# Mutating an antibody Fv against a bacterial GIY-YIG domain-containing protein

Target, a bacterial GIY-YIG domain-containing protein: MGKKIKRRDNYFVYIVKCPNNFFYTGYTSNLAKRIKRHNSGHGAKYLRGKLPVKLVFAKQYRNYKNALIEERRVKKLTRREKKRMILAYKKKKIN

Starting Fv, with heavy chain (HC) and light chain (LC) each numbered sequentially: VH: EVQLVESGAEVKKPGASVKVSCKASGYTSTDYIIHWVRQAPGQRLEWMGWIYIGNGNTKYSQKFQDRVTITRDTSASTAYMELSSLRSEDTAIYYCARNEWVYSYSTNIFFDETQIYWGQGTLVTVSS VL: QSALTQPASVSGSPGQSITISCTGTSSDVDDGDDVSWFQQHPGKAPKLMLYDVFFRASGVSSRFSGSKSGNTASLTISGLQAEDEADYYCSSSEFFGLGVFGGGTKLTVL

Folding the sequences together gives this model.
Amino acid sequence: MGKKIKRRDNYFVYIVKCPNNFFYTGYTSNLAKRIKRHNSGHGAKYLRGKLPVKLVFAKQYRNYKNALIEERRVKKLTRREKKRMILAYKKKKIN
Amino acid sequence: EVQLVESGAEVKKPGASVKVSCKASGYTSTDYIIHWVRQAPGQRLEWMGWIYIGNGNTKYSQKFQDRVTITRDTSASTAYMELSSLRSEDTAIYYCARNEWVYSYSTNIFFDETQIYWGQGTLVTVSS
Amino acid sequence: QSALTQPASVSGSPGQSITISCTGTSSDVDDGDDVSWFQQHPGKAPKLMLYDVFFRASGVSSRFSGSKSGNTASLTISGLQAEDEADYYCSSSEFFGLGVFGGGTKLTVL
Repeated sequence: MGKKIKRRDNYFVYIVKCPNNFFYTGYTSNLAKRIKRHNSGHGAKYLRGKLPVKLVFAKQYRNYKNALIEERRVKKLTRREKKRMILAYKKKKIN
Repeated sequence: EVQLVESGAEVKKPGASVKVSCKASGYTSTDYIIHWVRQAPGQRLEWMGWIYIGNGNTKYSQKFQDRVTITRDTSASTAYMELSSLRSEDTAIYYCARNEWVYSYSTNIFFDETQIYWGQGTLVTVSS
Repeated sequence: QSALTQPASVSGSPGQSITISCTGTSSDVDDGDDVSWFQQHPGKAPKLMLYDVFFRASGVSSRFSGSKSGNTASLTISGLQAEDEADYYCSSSEFFGLGVFGGGTKLTVL
């Protein structure tokens, strides 16, 4: 009875980079599985001619609603804005 | 530990083709790229192209796209580079380089580490 | 098409710091593209030192660091040692950090 409600507590909004220099924004509950699924050709239809893809950004959210809102916002960003966001994320890894 | 072994040195005449192989050992994943890079004696490194081992997708340098073909045989863990219509200026050492990424996730930040492993180089000499 | 300009040579004494520049013309370095640095000793295959401008490859000494300003990426080697004497190449690509190479810089340790 309560089993039909969303049971996942963690979602990721992520960006992958394609060889043709495009960015693709998505969300998932499992980053590693999703990237592997993209690169096997069984992921997003948009990416099938653009493999392999490389994960360049990820951010965790506790529930899917917040992840969906952020994914929608990130999808609307310009290429320059995504590059700036990715660079800021990379700089966190240095620290 | 990944090891890349390239095929032996070759001597070719102008107008011929050469096919260099690059065999990977010590690893079973197909989720990686093989780059081909050449270096003429005393000259800079030149990137020629890459192949994604997972599906055979390729990208070529504009300089070489009309003469180079990069292929793979996943059952043999081997990539190939074939350069046609050889000229004397194609005399060079030809390297393969395996490019892969290792992802880890810690403290709400994912980390990626780029790894590049190089073959020993294959000397191709083009002389009449 | 795209060109990466490096100085032909640089030199330094043991213990000093040196910097090698890598300048793009109108394009890829300035847009935050991946820039990698490779060390090559004579007769050897190149070795990845830095990727993605800032990050050291596994096993590379912290004496090697990278930076970027405008369309110029820089490799800095501190505490210069005799074994650092080699050729250094930058490479720029919109994907994977290996693509167009600079002309190379010969580092001499005096």

All structures and binding effects described here are computed predictions, not measurements.

## LC D33S and LC F95Y

With LC D33S and LC F95Y, predicted binding is essentially unchanged, so the starting design remains the baseline. In CDR-L3, F95 lies against target K17, C18, P19, P52 and K54, whereas tyrosine keeps only P19. S33 in CDR-L1 just grazes target K17. The phenylalanine's broad contact may matter less than its extent suggests.

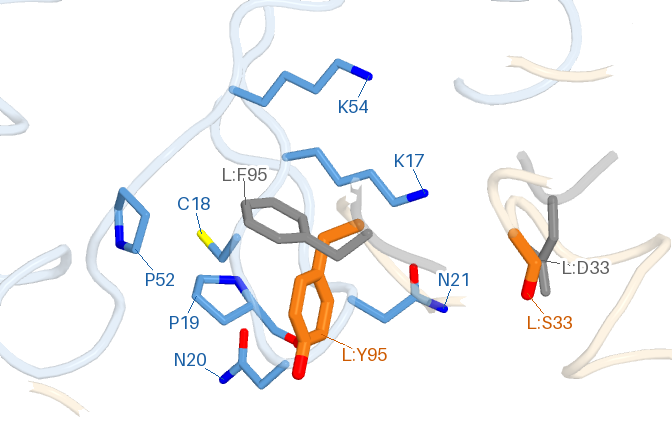
LC F95Y and D33S near target K17, P19, P52 and K54, with old side chains gray, new ones orange and target residues blue. These views use one predicted model apiece and draw its polar contacts as dashes; the description keeps to bonds found in a majority of the models.

## HC W101Y and HC Y105H

HC W101Y and HC Y105H are together predicted to be harmful. Neither original CDR-H3 residue holds the target steadily, and the replacements add only a faint touch on target V53. Nearby, HC Y103 and F110 lose hydrogen bonds to target L55 and Y89, so the cost may come indirectly, through the shape of the loop.

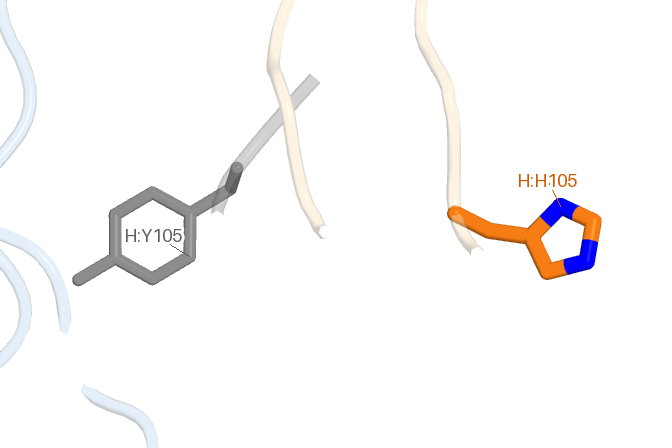
HC Y105H, with the old binder overlaid on the new pose and no target residue close enough to draw.

## HC Y52I and LC F54L

Predicted binding is much weaker with HC Y52I and LC F54L, and no reliable bound arrangement emerges. In the baseline, Y52 in CDR-H2 rests on target loop residues L51 and P52, while F54 in CDR-L2 covers target I94. Smaller aliphatic side chains may fail to replace these flat rings, though either mutation could be responsible.

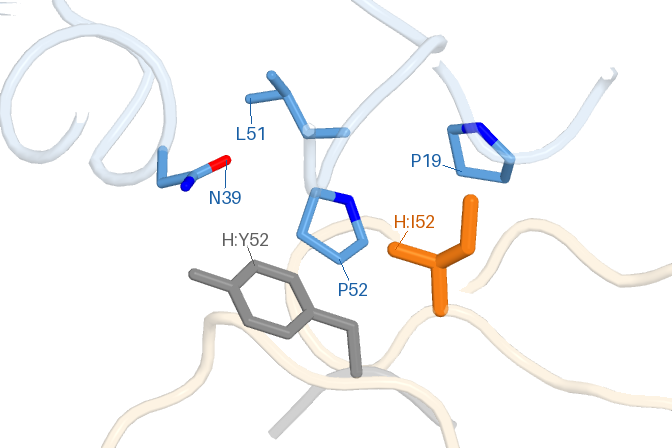
HC Y52I beside target P19, N39, L51 and P52.

## HC F110P and LC V29P

Introducing HC F110P and LC V29P makes predicted binding stronger, and this variant becomes the baseline. F110 in CDR-H3 lay along target strand residues L55 to A58 and against Y89. The Fv now shifts, and proline meets target F12, L31 and A58 while keeping the backbone hydrogen bond to Y89. HC D112 gains a hydrogen bond to the target L55 backbone as HC Y103 loses its own.

P29 in CDR-L1 only brushes target L87. Proline restricts backbone motion, so either mutation might help by steadying its loop.

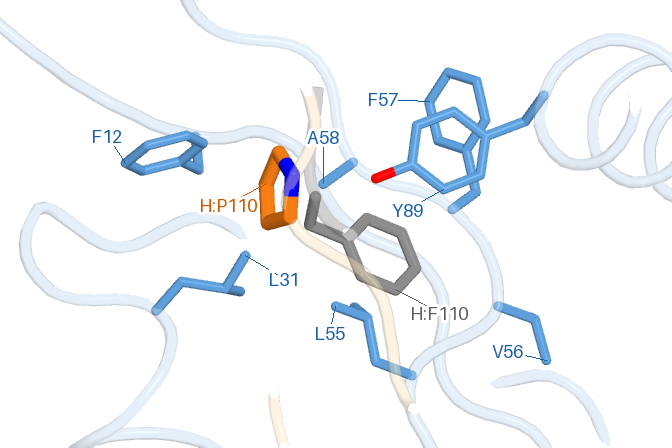
HC F110P among target F12, L31, L55 to A58 and Y89.

## HC N57V and LC D31I

The variant carrying HC N57V and LC D31I has weaker predicted binding. N57 in CDR-H2 hydrogen-bonds to the target L51 backbone, which valine's side chain cannot do. D31 was only marginally in contact with target K83, but its replacement accompanies a reshuffling of CDR-L1 salt bridges from target R80 to R79 and K83. Either loss of polarity could contribute.

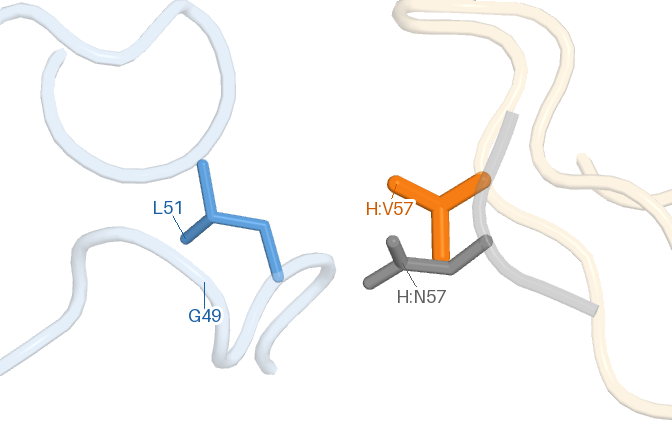
HC N57V near target G49 and L51.

## HC F111H, LC D28E and LC D34Y

Combining HC F111H, LC D28E and LC D34Y is predicted to be harmful. Histidine retains little of F111's contact with target K93. In CDR-L1, E28 loses the salt bridge to target R80 despite keeping its charge, and Y34 trades a salt bridge with target K54 for contact with K17. Giving up charge pairs plausibly costs something on so basic a surface.

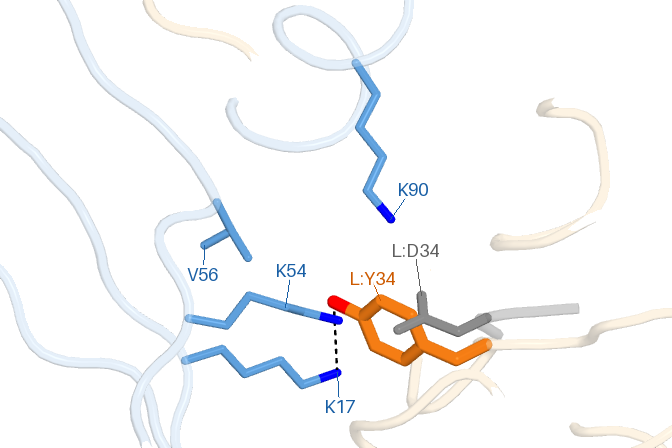
LC D34Y near target K17, K54, V56 and K90.

## HC Y52L and LC F95T

Predicted binding weakens with HC Y52L and LC F95T. In this baseline, Y52 both covers target L51 and P52 and hydrogen-bonds to the N39 backbone; leucine reaches only P19. Threonine also settles on target P19, bonding to its backbone but giving up F95's wider contact and backbone bond to K54. A second unfavorable variant lacking Y52 casts suspicion on that position.

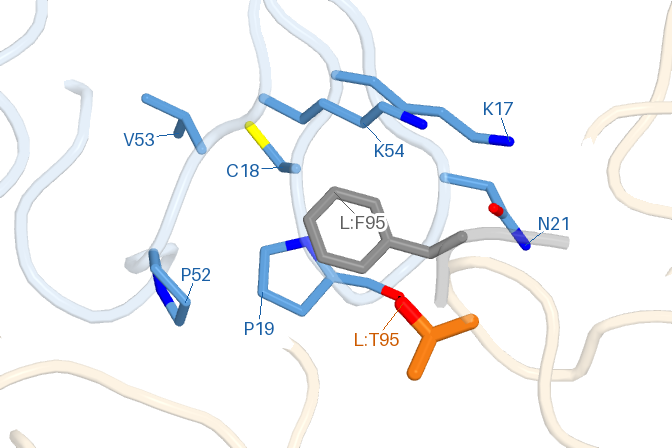
LC F95T beside target K17, P19, P52 and K54.

## HC N57T, LC F55K and LC F95S

Together, HC N57T, LC F55K and LC F95S give weaker predicted binding and a shifted pose. T57 loses the hydrogen bond to target L51, and S95 keeps only K17 and the backbone bond to K54. F55 in CDR-L2 had spanned target K90, K93 and I94, whereas lysine contacts just K90. Placing a positive charge among these lysines is a plausible liability, though it is not tested alone.

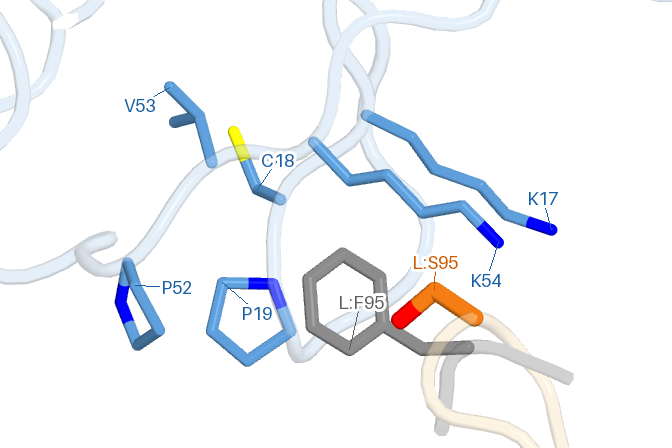
LC F95S near target K17, P19, P52 and K54.

## HC Y105P and HC P110T

HC Y105P with HC P110T is predicted to be very harmful. Position 105 has no stable contact before or after, but threonine loses everything P110 provided at target F12, L31, A58 and Y89. The Fv moves, and LC salt bridges to target R80 and K54 break. Relocating a proline within CDR-H3 probably reshapes the loop.

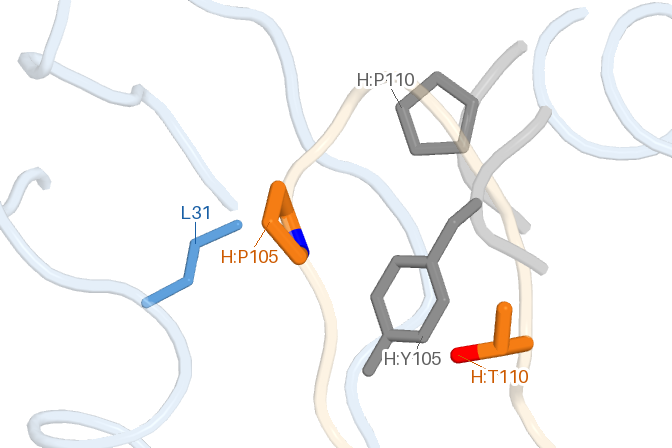
HC P110T and Y105P near target L31, with the old binder overlaid on the new pose.

## HC Y52R, HC F111I and LC F95R

With HC Y52R, HC F111I and LC F95R, predicted binding is far weaker, and the Fv cannot be placed with confidence. The variant removes aromatic rings from target L51 and P52, from K93, and from the patch between K17 and K54. The arginines also bring positive charge toward a lysine-rich target, so lost packing and repulsion may both contribute.

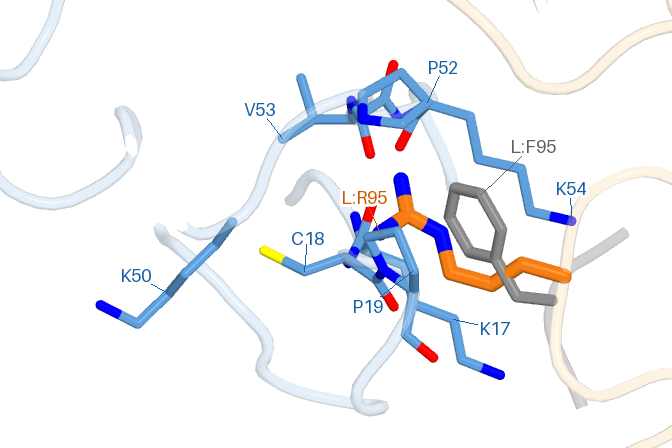
LC F95R overlaid on the earlier design's pose, near target K17, P19, K50, P52 and K54.

## HC Y103I and HC D112T

Predicted binding is stronger with HC Y103I and HC D112T, and both enter the baseline. Y103 only skimmed target A32 and L55, but isoleucine nestles against helix residues L31, A32 and I35 as well as L55. T112 preserves the hydrogen bond to the target L55 backbone without a negative charge. The branched side chain's fit to this nonpolar patch is the likelier explanation, although the mutations are not separated.

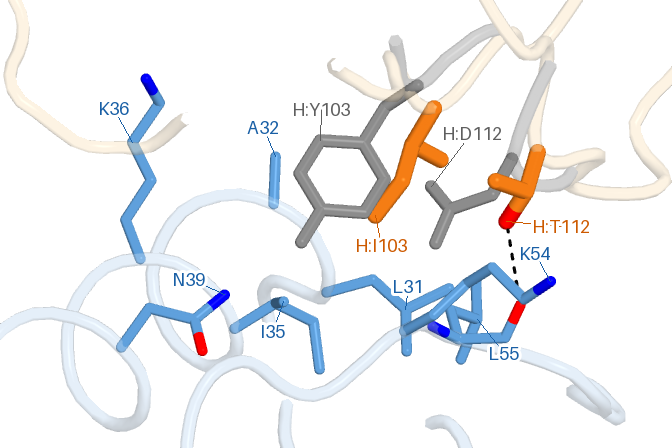
HC Y103I and D112T beside target L31, A32, I35, K54 and L55.

## HC Y105F, HC T112Q and LC D28E

The combination of HC Y105F, HC T112Q and LC D28E is predicted to be harmless but no improvement, and the baseline stays. F105 gains contact with target F12, and Q112 keeps the L55 backbone bond while resting against K54 and L55. E28 loses salt bridges to target R80 and K83. Gains and losses may cancel, or each may be minor.

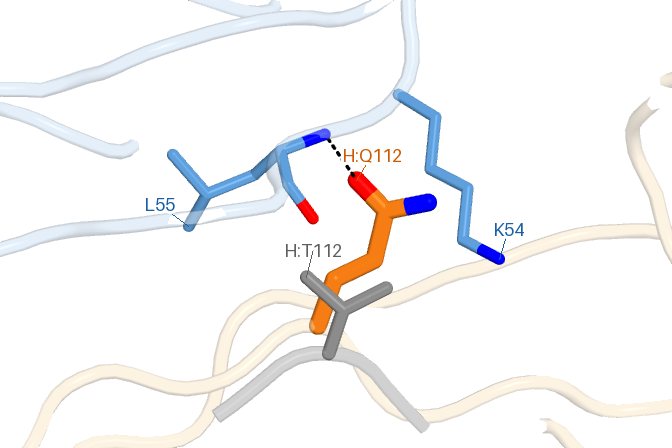
HC T112Q beside target K54 and L55.

## HC Y52V and HC Y105L

Making HC Y52V and HC Y105L weakens predicted binding. Valine retains target P52 but loses L51 and the hydrogen bond to N39. Its HC neighbors suffer too: W50 leaves target P19, and N57 loses its bond to L51. Since Y105 had only glancing contacts, losing Y52 is the more likely cause.

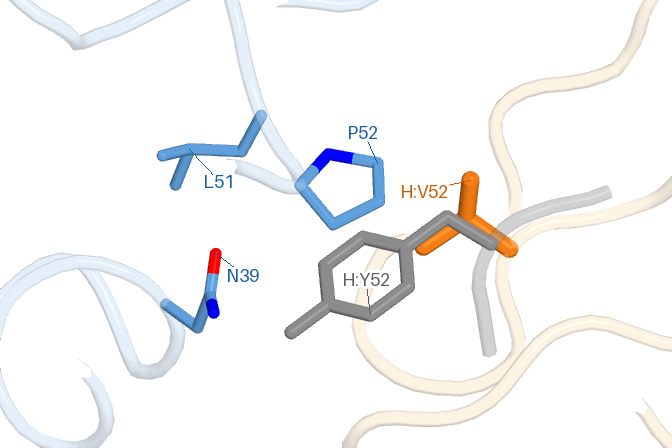
HC Y52V near target N39, L51 and P52.

## HC N99E, HC F111Y and LC F95S

HC N99E, HC F111Y and LC F95S are jointly predicted to be helpful, and all are carried forward. Y111 keeps contact with target K93, adds Y89 and hydrogen-bonds to the backbone of both. E99 makes no stable contact, though its charge may suit the basic target. S95 touches only target P19, while HC W101 gains V53.

F95S also appeared in a variant with weaker predicted binding, so the accompanying mutations evidently matter. A large ring at LC 95 seems dispensable here.

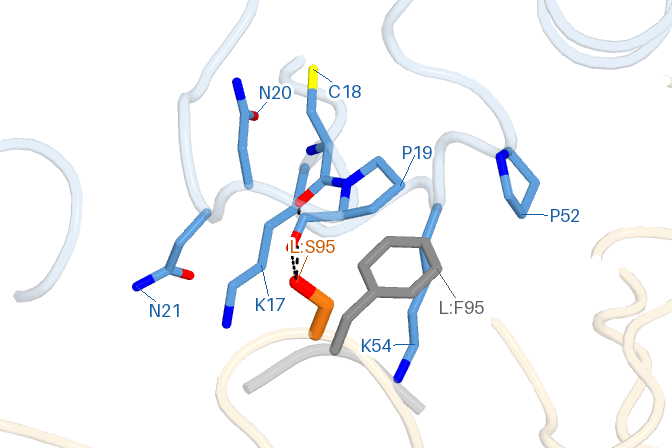
LC F95S near target K17, P19, N21, P52 and K54.

## HC N57T and HC Y111F

Predicted binding stays about the same with HC N57T and HC Y111F, leaving the baseline in place. T57 loses the hydrogen bond to target L51. F111 still lies against target Y89 and K93 but no longer bonds to them. These bonds may be worth little, or new salt bridges from LC D33 to target K17 and K90 may compensate. The previous gain therefore cannot simply be credited to the tyrosine hydroxyl.

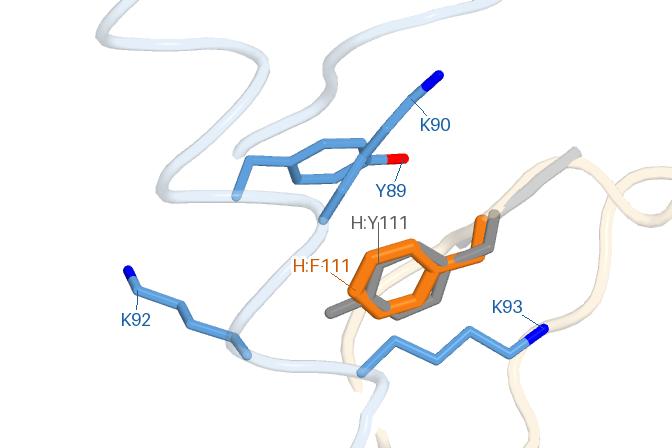
HC Y111F beside target Y89, K90, K92 and K93.

## The resulting design and the target's preferences

The best design carries HC N99E, Y103I, F110P, F111Y and D112T with LC V29P and F95S. Its interface is confidently modelled, and its predicted binding is far stronger than at the start.

Final sequence: VH: EVQLVESGAEVKKPGASVKVSCKASGYTSTDYIIHWVRQAPGQRLEWMGWIYIGNGNTKYSQKFQDRVTITRDTSASTAYMELSSLRSEDTAIYYCAREEWVISYSTNIPYTETQIYWGQGTLVTVSS VL: QSALTQPASVSGSPGQSITISCTGTSSDPDDGDDVSWFQQHPGKAPKLMLYDVFFRASGVSSRFSGSKSGNTASLTISGLQAEDEADYYCSSSESFGLGVFGGGTKLTVL

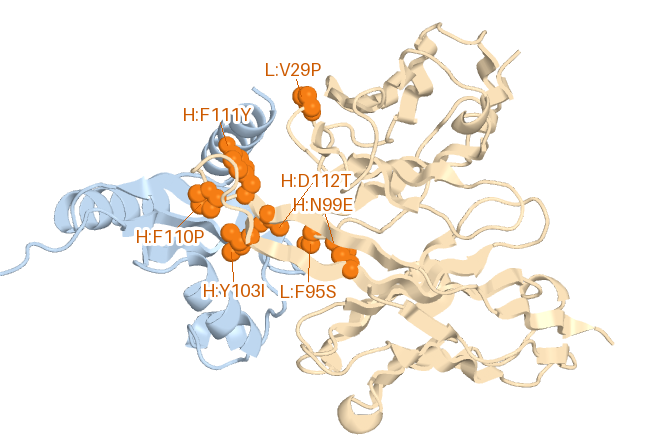
The final complex, with the target pale blue, the binder pale orange and side chains that differ from the start as orange spheres.

The predictions favor a CDR-H3 that fits the target's nonpolar patches: isoleucine at HC 103 against L31, A32, I35 and L55, proline at HC 110 against F12 and L31, and phenylalanine or tyrosine at HC 111 against Y89 and K93. At HC 112, threonine or glutamine can maintain the bond to the target L55 backbone.

Target P19, L51 and P52 are best served by aromatics, including HC W50, HC Y52 and LC F96. Every variant replacing Y52 has weaker predicted binding, though each carries other mutations. LC F54 and F55 cover target I94, and LC D30, D34 and D52 supply negative charge for target R80, K17, K54 and K90. LC 95 can be small, and HC 57 can tolerate threonine.

The predictions argue against adding positive charge near the target's lysines, swapping the aromatics at HC 52 and 111 for aliphatic residues, or disturbing CDR-H3 around P110.